# Mutations in a nanobody against a DUF3617 domain-containing protein

The target was a DUF3617 domain-containing protein.

Target sequence: MRKLLFTACLLMAAPLLQAAGESAPANAPPLTGTWSWSLFGGSCTETWQYRSNRTVLSTSGQEVAEKTYEVAKLPDANGFYKLVETVVRQNDKKDCSGALLEGPGEQITRFIQFSPQRDKMLVCEKASLQACFGPVSKME

Starting nanobody, numbered sequentially along the chain: QLQLVESGGGLVQAGGSLRLSCTASGSKRGEGWFRQGPGKEREFVAYINSNGDVTYYADSVKGRFTISRDNAKNTLYLQMNSLKSEDTAVYYCAAISHRTGISDVWGKGTRVTVSS

The predicted pose of the binder on its target:
């Protein structure tokens, strides 16, 4: 007489952890979120929404652009994270300075340092403090 | 090498006028005016883009100051009317990075003193 033993194996690695969105390592850049900065004595505002899927929605005056981004996982020896944004699409409106993006495929390189509280960032044209703006404030 | 040179500052009575100029050499262009008053941080005054179709003014100078440019002379101007004692400052011309909105090149400044 064969006895059948039914063993239910749940193989779901349930993980999942909403792993998505978990805490980054201590040195990882805390870039995800919405950042805001005003130019020209408050006359114009720029807003950048960095998403966990490596996209960013940027606004500057009337300009609206969708971009992809890559950011260094670790800072360089001087404490800068390299950030490269690539334009995917835009509404062909002028930014705060009255300029237009060149179009899809344009790359914009920046170098970023974060405040100790991670709620402000300094944005630079080079991995140095010579040509920087900010602090740019995290909105949420 | 000098990139931006301001001129036209001086002593003027309240209610008076001055015109500042900023002449650029090389490939840099003046696009903005900033000022630093006694004991204060440098503050934004006015901006004009290179083709002249976008301008901004600080609230404290709107209606009194006019920024303009002459691209043939590579010169930026600030017409200052109805001057007040709080306009006393060193005025700086700046080339402004389009993408950062902050100057990476400054002139040496020109002093404006408004007496009552």
């Amino acid at each position: 007489m064969r006895k059948l033993l039914f063993t239910a194996c749940l193989l779901m690695a349930a993980p999942l952890l909403q792993a998505a969105g978990e805490s980054a390592p201590a040195n990882a850049p805390p870039l995800t979120g919405t950042w805001s900065w005003s130019l020209f004595g408050g006359s114009c505002t720029e807003t950048w929404q960095y998403r966990s899927n490596r996209t960013v929605l940027s606004t500057s005056g009337q300009e609206v652009a969708e971009k992809t981004y890559e950011v260094a996982k670790l800072p360089d020896a001087n404490g800068f994270y390299k950030l490269v944004e690539t334009v995917v699409r835009q509404n062909d409106k002028k930014d705060c300075s009255g300029a237009l993006l060149e179009g899809p495929g344009e790359q914009i390189t920046r170098f970023i340092q974060f405040s100790p509280q991670r709620d402000k960032m300094l944005v630079c044209e080079k991995a140095s403090l010579q040509a920087c703006f900010g602090p740019v404030s995290k909105m949420e | 090498q000098l990139q931006l040179v301001e001129s036209g500052g001086g002593l003027v009575q309240a209610g008076g006028s001055l015109r500042l100029s900023c002449t650029a050499s090389g490939s840099k262009r003046g696009e903005g005016w900033f000022r630093q008053g006694p004991g204060k941080e440098r503050e934004f005054v006015a901006y004009i883009n290179s083709n002249g179709d976008v301008t901004y003014y600080a609230d404290s100078v709107k209606g009194r100051f006019t920024i303009s440019r002459d691209n043939a002379k590579n010169t930026l101007y600030l017409q200052m009317n109805s001057l007040k004692s709080e306009d006393t400052a060193v005025y700086y011309c700046a080339a402004i990075s389009h993408r950062t909105g902050i100057s990476d090149v400054w002139g040496k400044g020109t002093r404006v003193t408004v007496s009552s």

All structures and binding outcomes described here were computed predictions, with no experimental measurements behind them.

## Tyr47Leu

Taken on its own, Tyr47Leu was predicted to disfavor binding strongly, and the starting design remained the incumbent. At the start of the binder's CDR2, Tyr47 had rested against target Phe40 and Ser97 and hydrogen-bonded to the Ser97 backbone. The variant could not be placed reliably on the target, plausibly because leucine lacks both the ring and the hydroxyl that made these contacts.

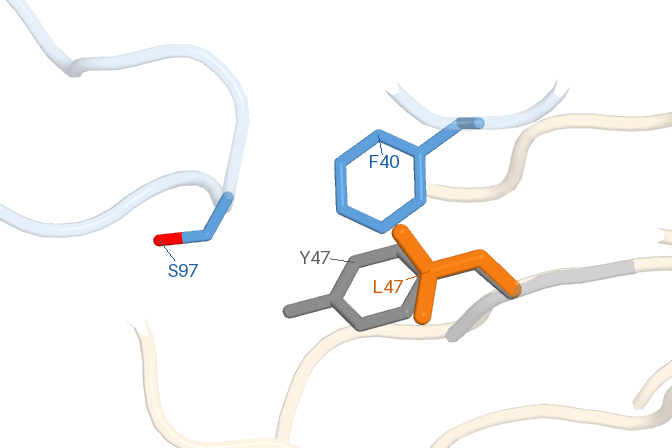
Tyr47Leu laid onto the earlier pose, with the old side chain in gray, the new one in orange, and target Phe40 and Ser97 in blue. In every panel, a dashed line is a polar contact in that particular model; the text counts only contacts that most of the models share.

## Tyr56Trp and Arg99Trp

The binder with Tyr56Trp and Arg99Trp was expected to bind far less avidly than the incumbent and was dropped. Tyr56, at the far end of CDR2, had lain against target Phe40, Ser43, Cys44 and Cys96, hydrogen-bonding to the Cys96 backbone. Arg99, in CDR3, had touched target Leu101 and Ile108. The variant yielded no dependable binding mode. A bulky indole may have fitted poorly at either site, but the two effects could not be separated.

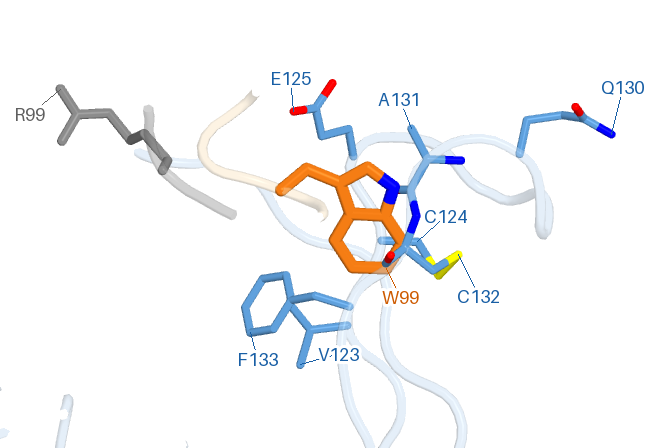
Arg99Trp laid onto the earlier pose, near target Glu125, Ala131 and Phe133.

## Ile102Phe

Per the model, Ile102Phe probably left affinity about unchanged, so isoleucine stayed. This CDR3 residue had contacted target Trp37 and Phe133. Phenylalanine kept Phe133 and exchanged Trp37 for Cys124, Glu125, Ala131 and Cys132. The broader footprint brought no evident advantage.

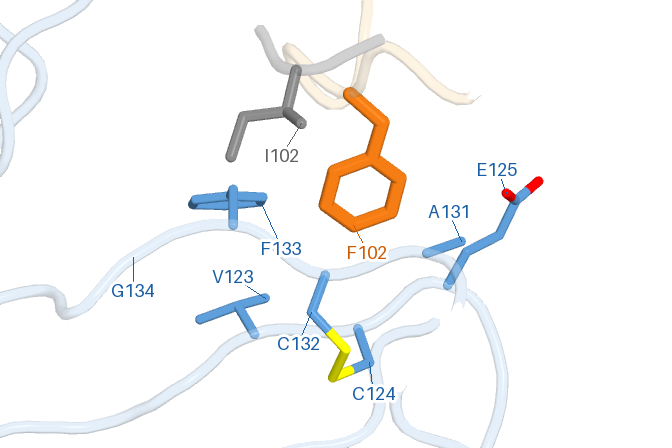
Ile102Phe beside target Cys124, Glu125, Ala131, Cys132 and Phe133.

## Val54Asn

Under Val54Asn, predicted affinity went down, and valine was retained. In CDR2, Val54 had sat against target Gly98, whereas the variant's placement was uncertain. Glycine leaves its backbone accessible, and a compact nonpolar side chain may cover that surface better than an amide that needs hydrogen-bond partners.

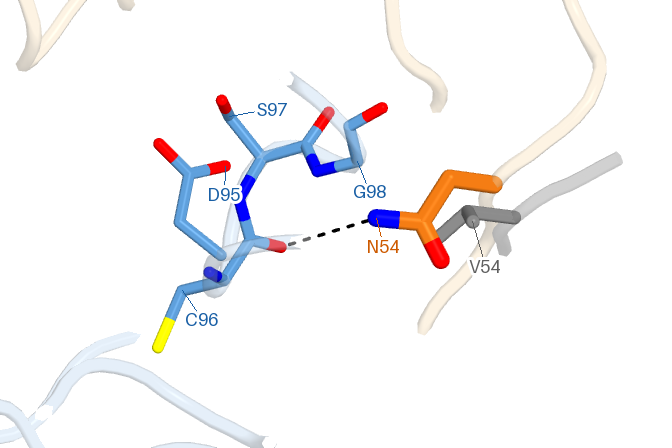
Val54Asn beside the target loop from Asp95 to Gly98.

## Ser97Arg

The prediction for Ser97Arg was favorable, and this variant became the incumbent. The binder's Ser97, in CDR3, had hydrogen-bonded to target Glu125. Arginine formed a salt bridge with that carboxylate and also reached target Ala131, although binder Ile102 lost contact with target Trp37. Charge pairing probably explained the gain, particularly as the binder's acidic Asp104 had started out close to the same glutamate.

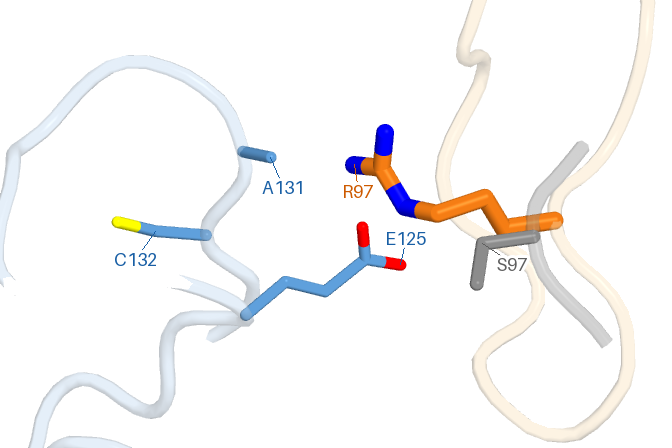
Ser97Arg with target Glu125, Ala131 and Cys132.

## Arg29Tyr

In isolation, Arg29Tyr appeared binding-neutral in the model and was not carried forward. Arg29, in CDR1, had made no lasting contact with the target. Tyrosine reached target Ala99, and binder His98 gained a contact with target Glu125. These additions apparently contributed too little to matter.

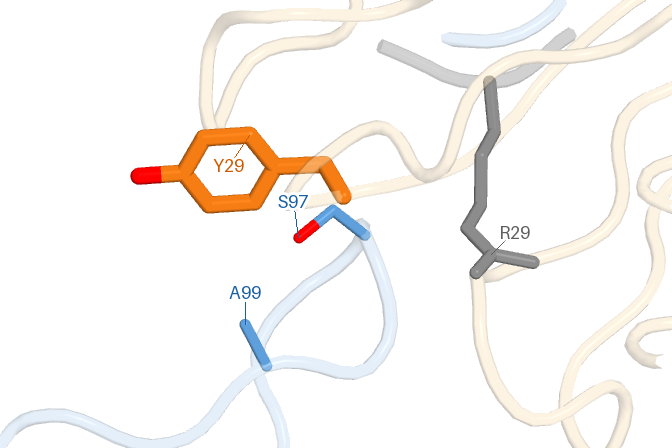
Arg29Tyr near target Ser97 and Ala99, with the old binder laid onto the new pose.

## Arg97Lys

The binder with Arg97Lys was expected to bind about as avidly as the incumbent, which kept its arginine. Lysine preserved the salt bridge to target Glu125 and leaned on that residue instead of Ala131. This equivalence suggested that the position depended more on a positive charge within reach of the glutamate than on the shape of the guanidinium group.

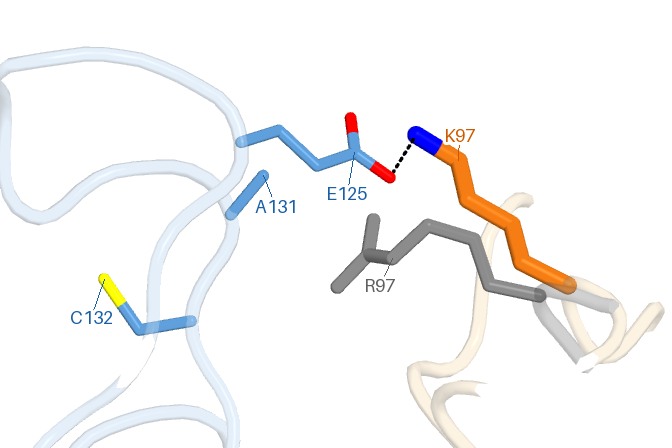
Arg97Lys with target Glu125, Ala131 and Cys132.

## Asp53Ser

According to the model, Asp53Ser probably lowered affinity, and aspartate stayed. Asp53, in CDR2, had formed a salt bridge with target Lys94. The short, neutral serine found no stable partner, and neighboring binder Val54 lost its contact with target Gly98. The ion pair may therefore also have helped to hold CDR2 against this target loop.

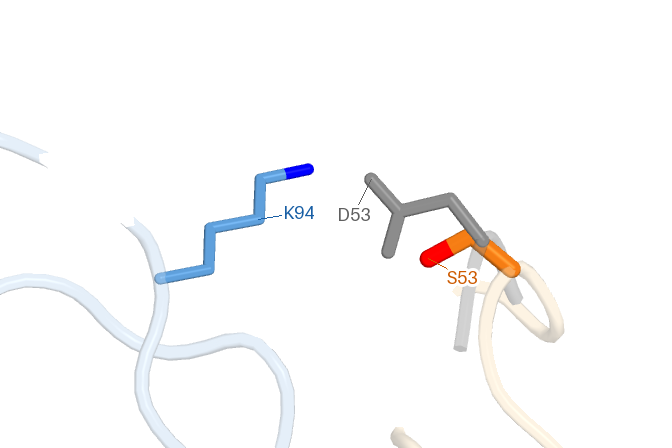
Asp53Ser with target Lys94.

## Glu31Met and Asn51Asp

With Glu31Met and Asn51Asp together, computed affinity went up, and both entered the incumbent. Position 31, in CDR1, made no persistent target contact before or after. In CDR2, Asn51 had likewise made none, while aspartate just grazed target Lys94. Elsewhere, binder Asn49 gained a hydrogen bond to the target Gly98 backbone, and binder Ile102 gained contacts with target Glu125 and Ala131. Extra negative charge near the lysine offered one explanation, but neither mutation was tested alone, so neither could be credited.

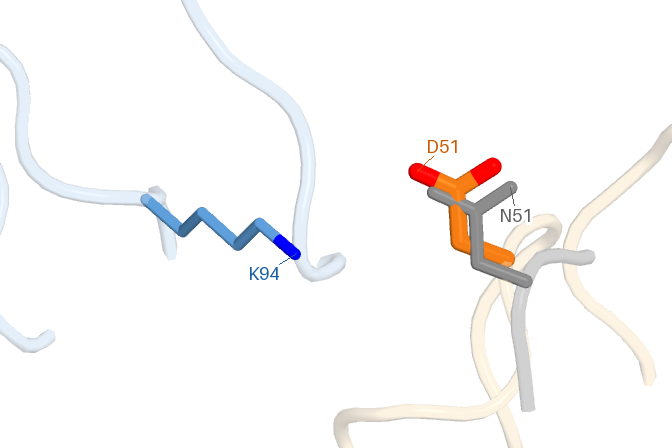
Asn51Asp with target Lys94.

## Ser103Ile

Ser103Ile was modelled as favorable for binding and was carried forward. Neither serine nor isoleucine at this CDR3 position engaged the target consistently, so local contacts did not explain the result. In CDR2, binder Asp51 now formed a salt bridge with target Lys94. An indirect effect on loop conformation was possible but not established.

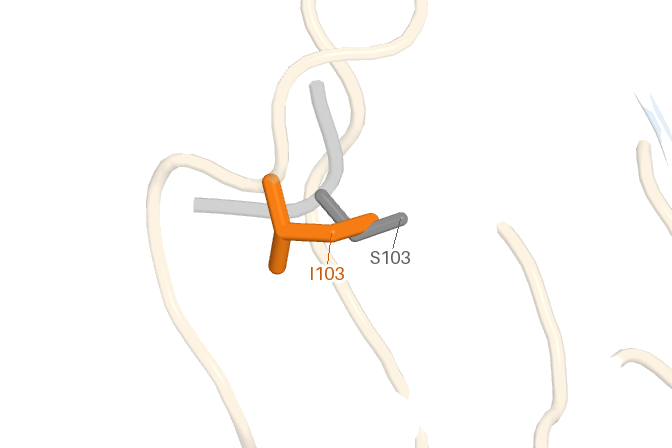
Ser103Ile, with no target residue near enough to be drawn.

## Arg99Leu

By itself, Arg99Leu was predicted to disfavor binding severely, and arginine was kept. In the incumbent, Arg99 by now formed salt bridges with target Glu63 and Asp95, lay against Asp95 and Leu101, and made a backbone hydrogen bond to target Ser97. Leucine only brushed target Glu46, Asp95 and Ser97, and the bridge between binder Asp51 and target Lys94 disappeared. A shorter hydrocarbon side chain presumably could not satisfy this acidic region.

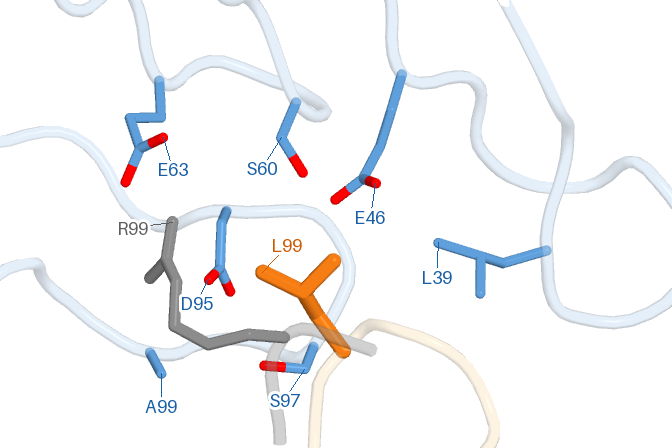
Arg99Leu among target residues including Glu46, Glu63, Asp95 and Ser97.

## Val54Ser and Thr100Met

The binder carrying Val54Ser and Thr100Met was expected to bind much less avidly than the incumbent, and neither mutation was kept. Where valine had covered target Gly98, serine only skimmed Lys94 and Gly98, and binder Tyr56 lost its hydrogen bond to the target Cys96 backbone. In CDR3, methionine retained threonine's contact with target Phe133 and added Glu125. The weakened CDR2 contacts were consistent with the Val54Asn result, although methionine could have shared responsibility.

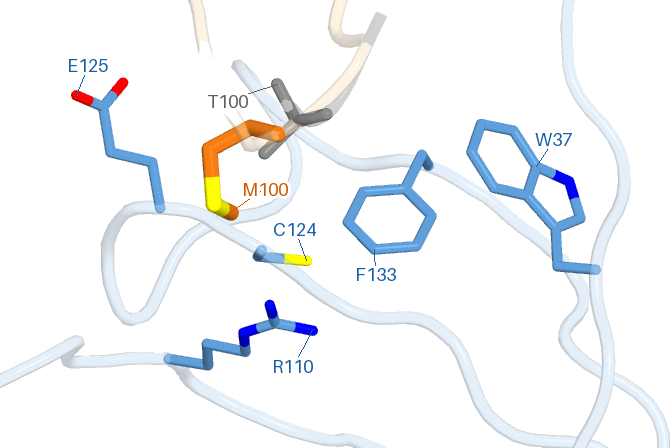
Thr100Met with target Trp37, Arg110, Cys124, Glu125 and Phe133.

## Tyr56Ser

Per the model, Tyr56Ser probably reduced affinity, leaving the incumbent unchanged. Serine still touched target Phe40 and hydrogen-bonded to the backbones of Phe40 and Gly42, but gave up tyrosine's contacts with Ser43, Cys44 and Cys96.

The binder also shifted on the target. Its Phe34 met target Phe40, its Tyr47 met Leu39, and its Asn49 hydrogen-bonded to the Cys96 backbone. In exchange, binder Phe44 left target Gly41, and binder Tyr47 lost both its packing and its hydrogen bond with target Ser97. The new arrangement apparently did not compensate for the one that the tyrosine had supported.

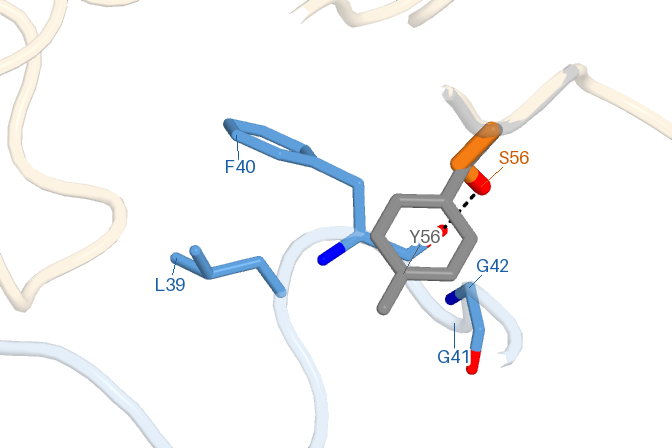
Tyr56Ser beside target Leu39 to Gly42, with the old binder laid onto the new pose.

## Ile102Val

Under Ile102Val, predicted affinity held roughly steady, and isoleucine remained. Valine kept contact with target Ala131 and Phe133 but no longer reached Glu125 or Cys132. Isoleucine, phenylalanine and valine had all touched target Phe133, which suggested that this shared nonpolar contact mattered more than side-chain size.

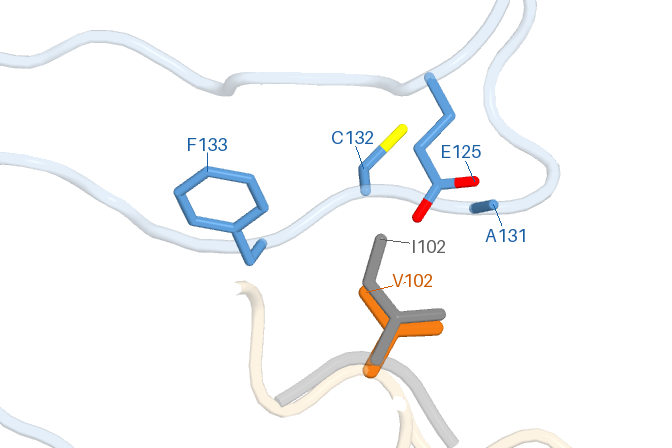
Ile102Val with target Glu125, Ala131, Cys132 and Phe133.

## Arg97Asp and Arg99Met

The predicted effect of Arg97Asp with Arg99Met was highly unfavorable, and the incumbent stood. Aspartate replaced the salt bridge to target Glu125 with a close approach of like charges. Methionine lost arginine's bridges to target Glu63 and Asp95 and made only glancing contact with Glu125.

The binder moved, separating its Asp51 from target Lys94 and its His98 from target Ala99, while its Thr100 exchanged target Phe133 for Glu125. Lost charge complementarity was the likely cause, although the share of each mutation was unresolved.

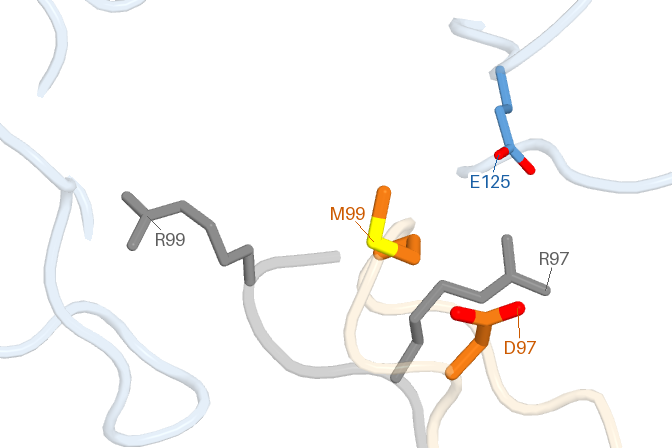
Arg97Asp and Arg99Met near target Glu125, with the old binder laid onto the new pose.

## The design with Glu31Met, Asn51Asp, Ser97Arg and Ser103Ile

The best design overall combined Glu31Met, Asn51Asp, Ser97Arg and Ser103Ile. It was predicted to bind far better than the starting nanobody, and its interface was modelled with confidence.

Final sequence: QLQLVESGGGLVQAGGSLRLSCTASGSKRGMGWFRQGPGKEREFVAYINSDGDVTYYADSVKGRFTISRDNAKNTLYLQMNSLKSEDTAVYYCAAIRHRTGIIDVWGKGTRVTVSS

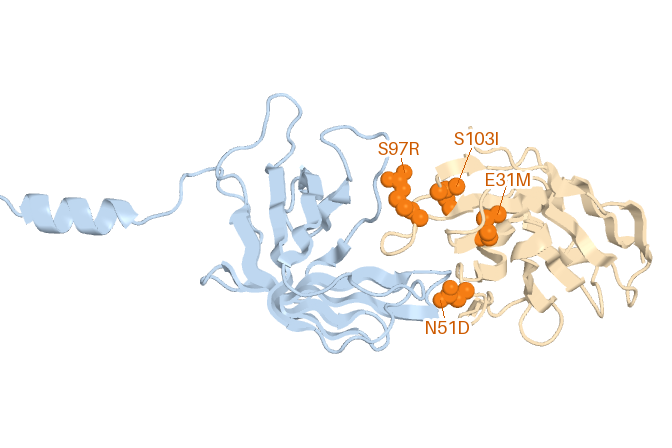
The whole final complex, with the target in pale blue, the binder in pale orange and the side chains that differ from the start as orange spheres.

## What the predictions favored

The site consisted largely of target loops, and the predictions favored matching their charges locally. In CDR3, this meant arginine or lysine at binder position 97, opposite target Glu125, and arginine at 99, opposite target Glu63 and Asp95. In CDR2, it meant negative charge facing target Lys94, supplied by Asp53 and Asp51, although only Asp53 was tested separately.

The predictions also favored tyrosine at binder positions 47 and 56, where each combined packing against target Phe40 with a hydrogen bond to the target backbone, and nonpolar valine at 54, over target Gly98. Binder Phe44, Asn49, His98 and Thr100 added contacts but were never varied alone. Position 102 accepted nonpolar side chains of different sizes against target Phe133, and isoleucine was preferred to serine at 103 without steady target contact.

The changes to avoid, on these predictions, were removing or reversing the paired charges, replacing either tyrosine with a smaller residue, making position 54 polar, and introducing tryptophans at 56 and 99 together.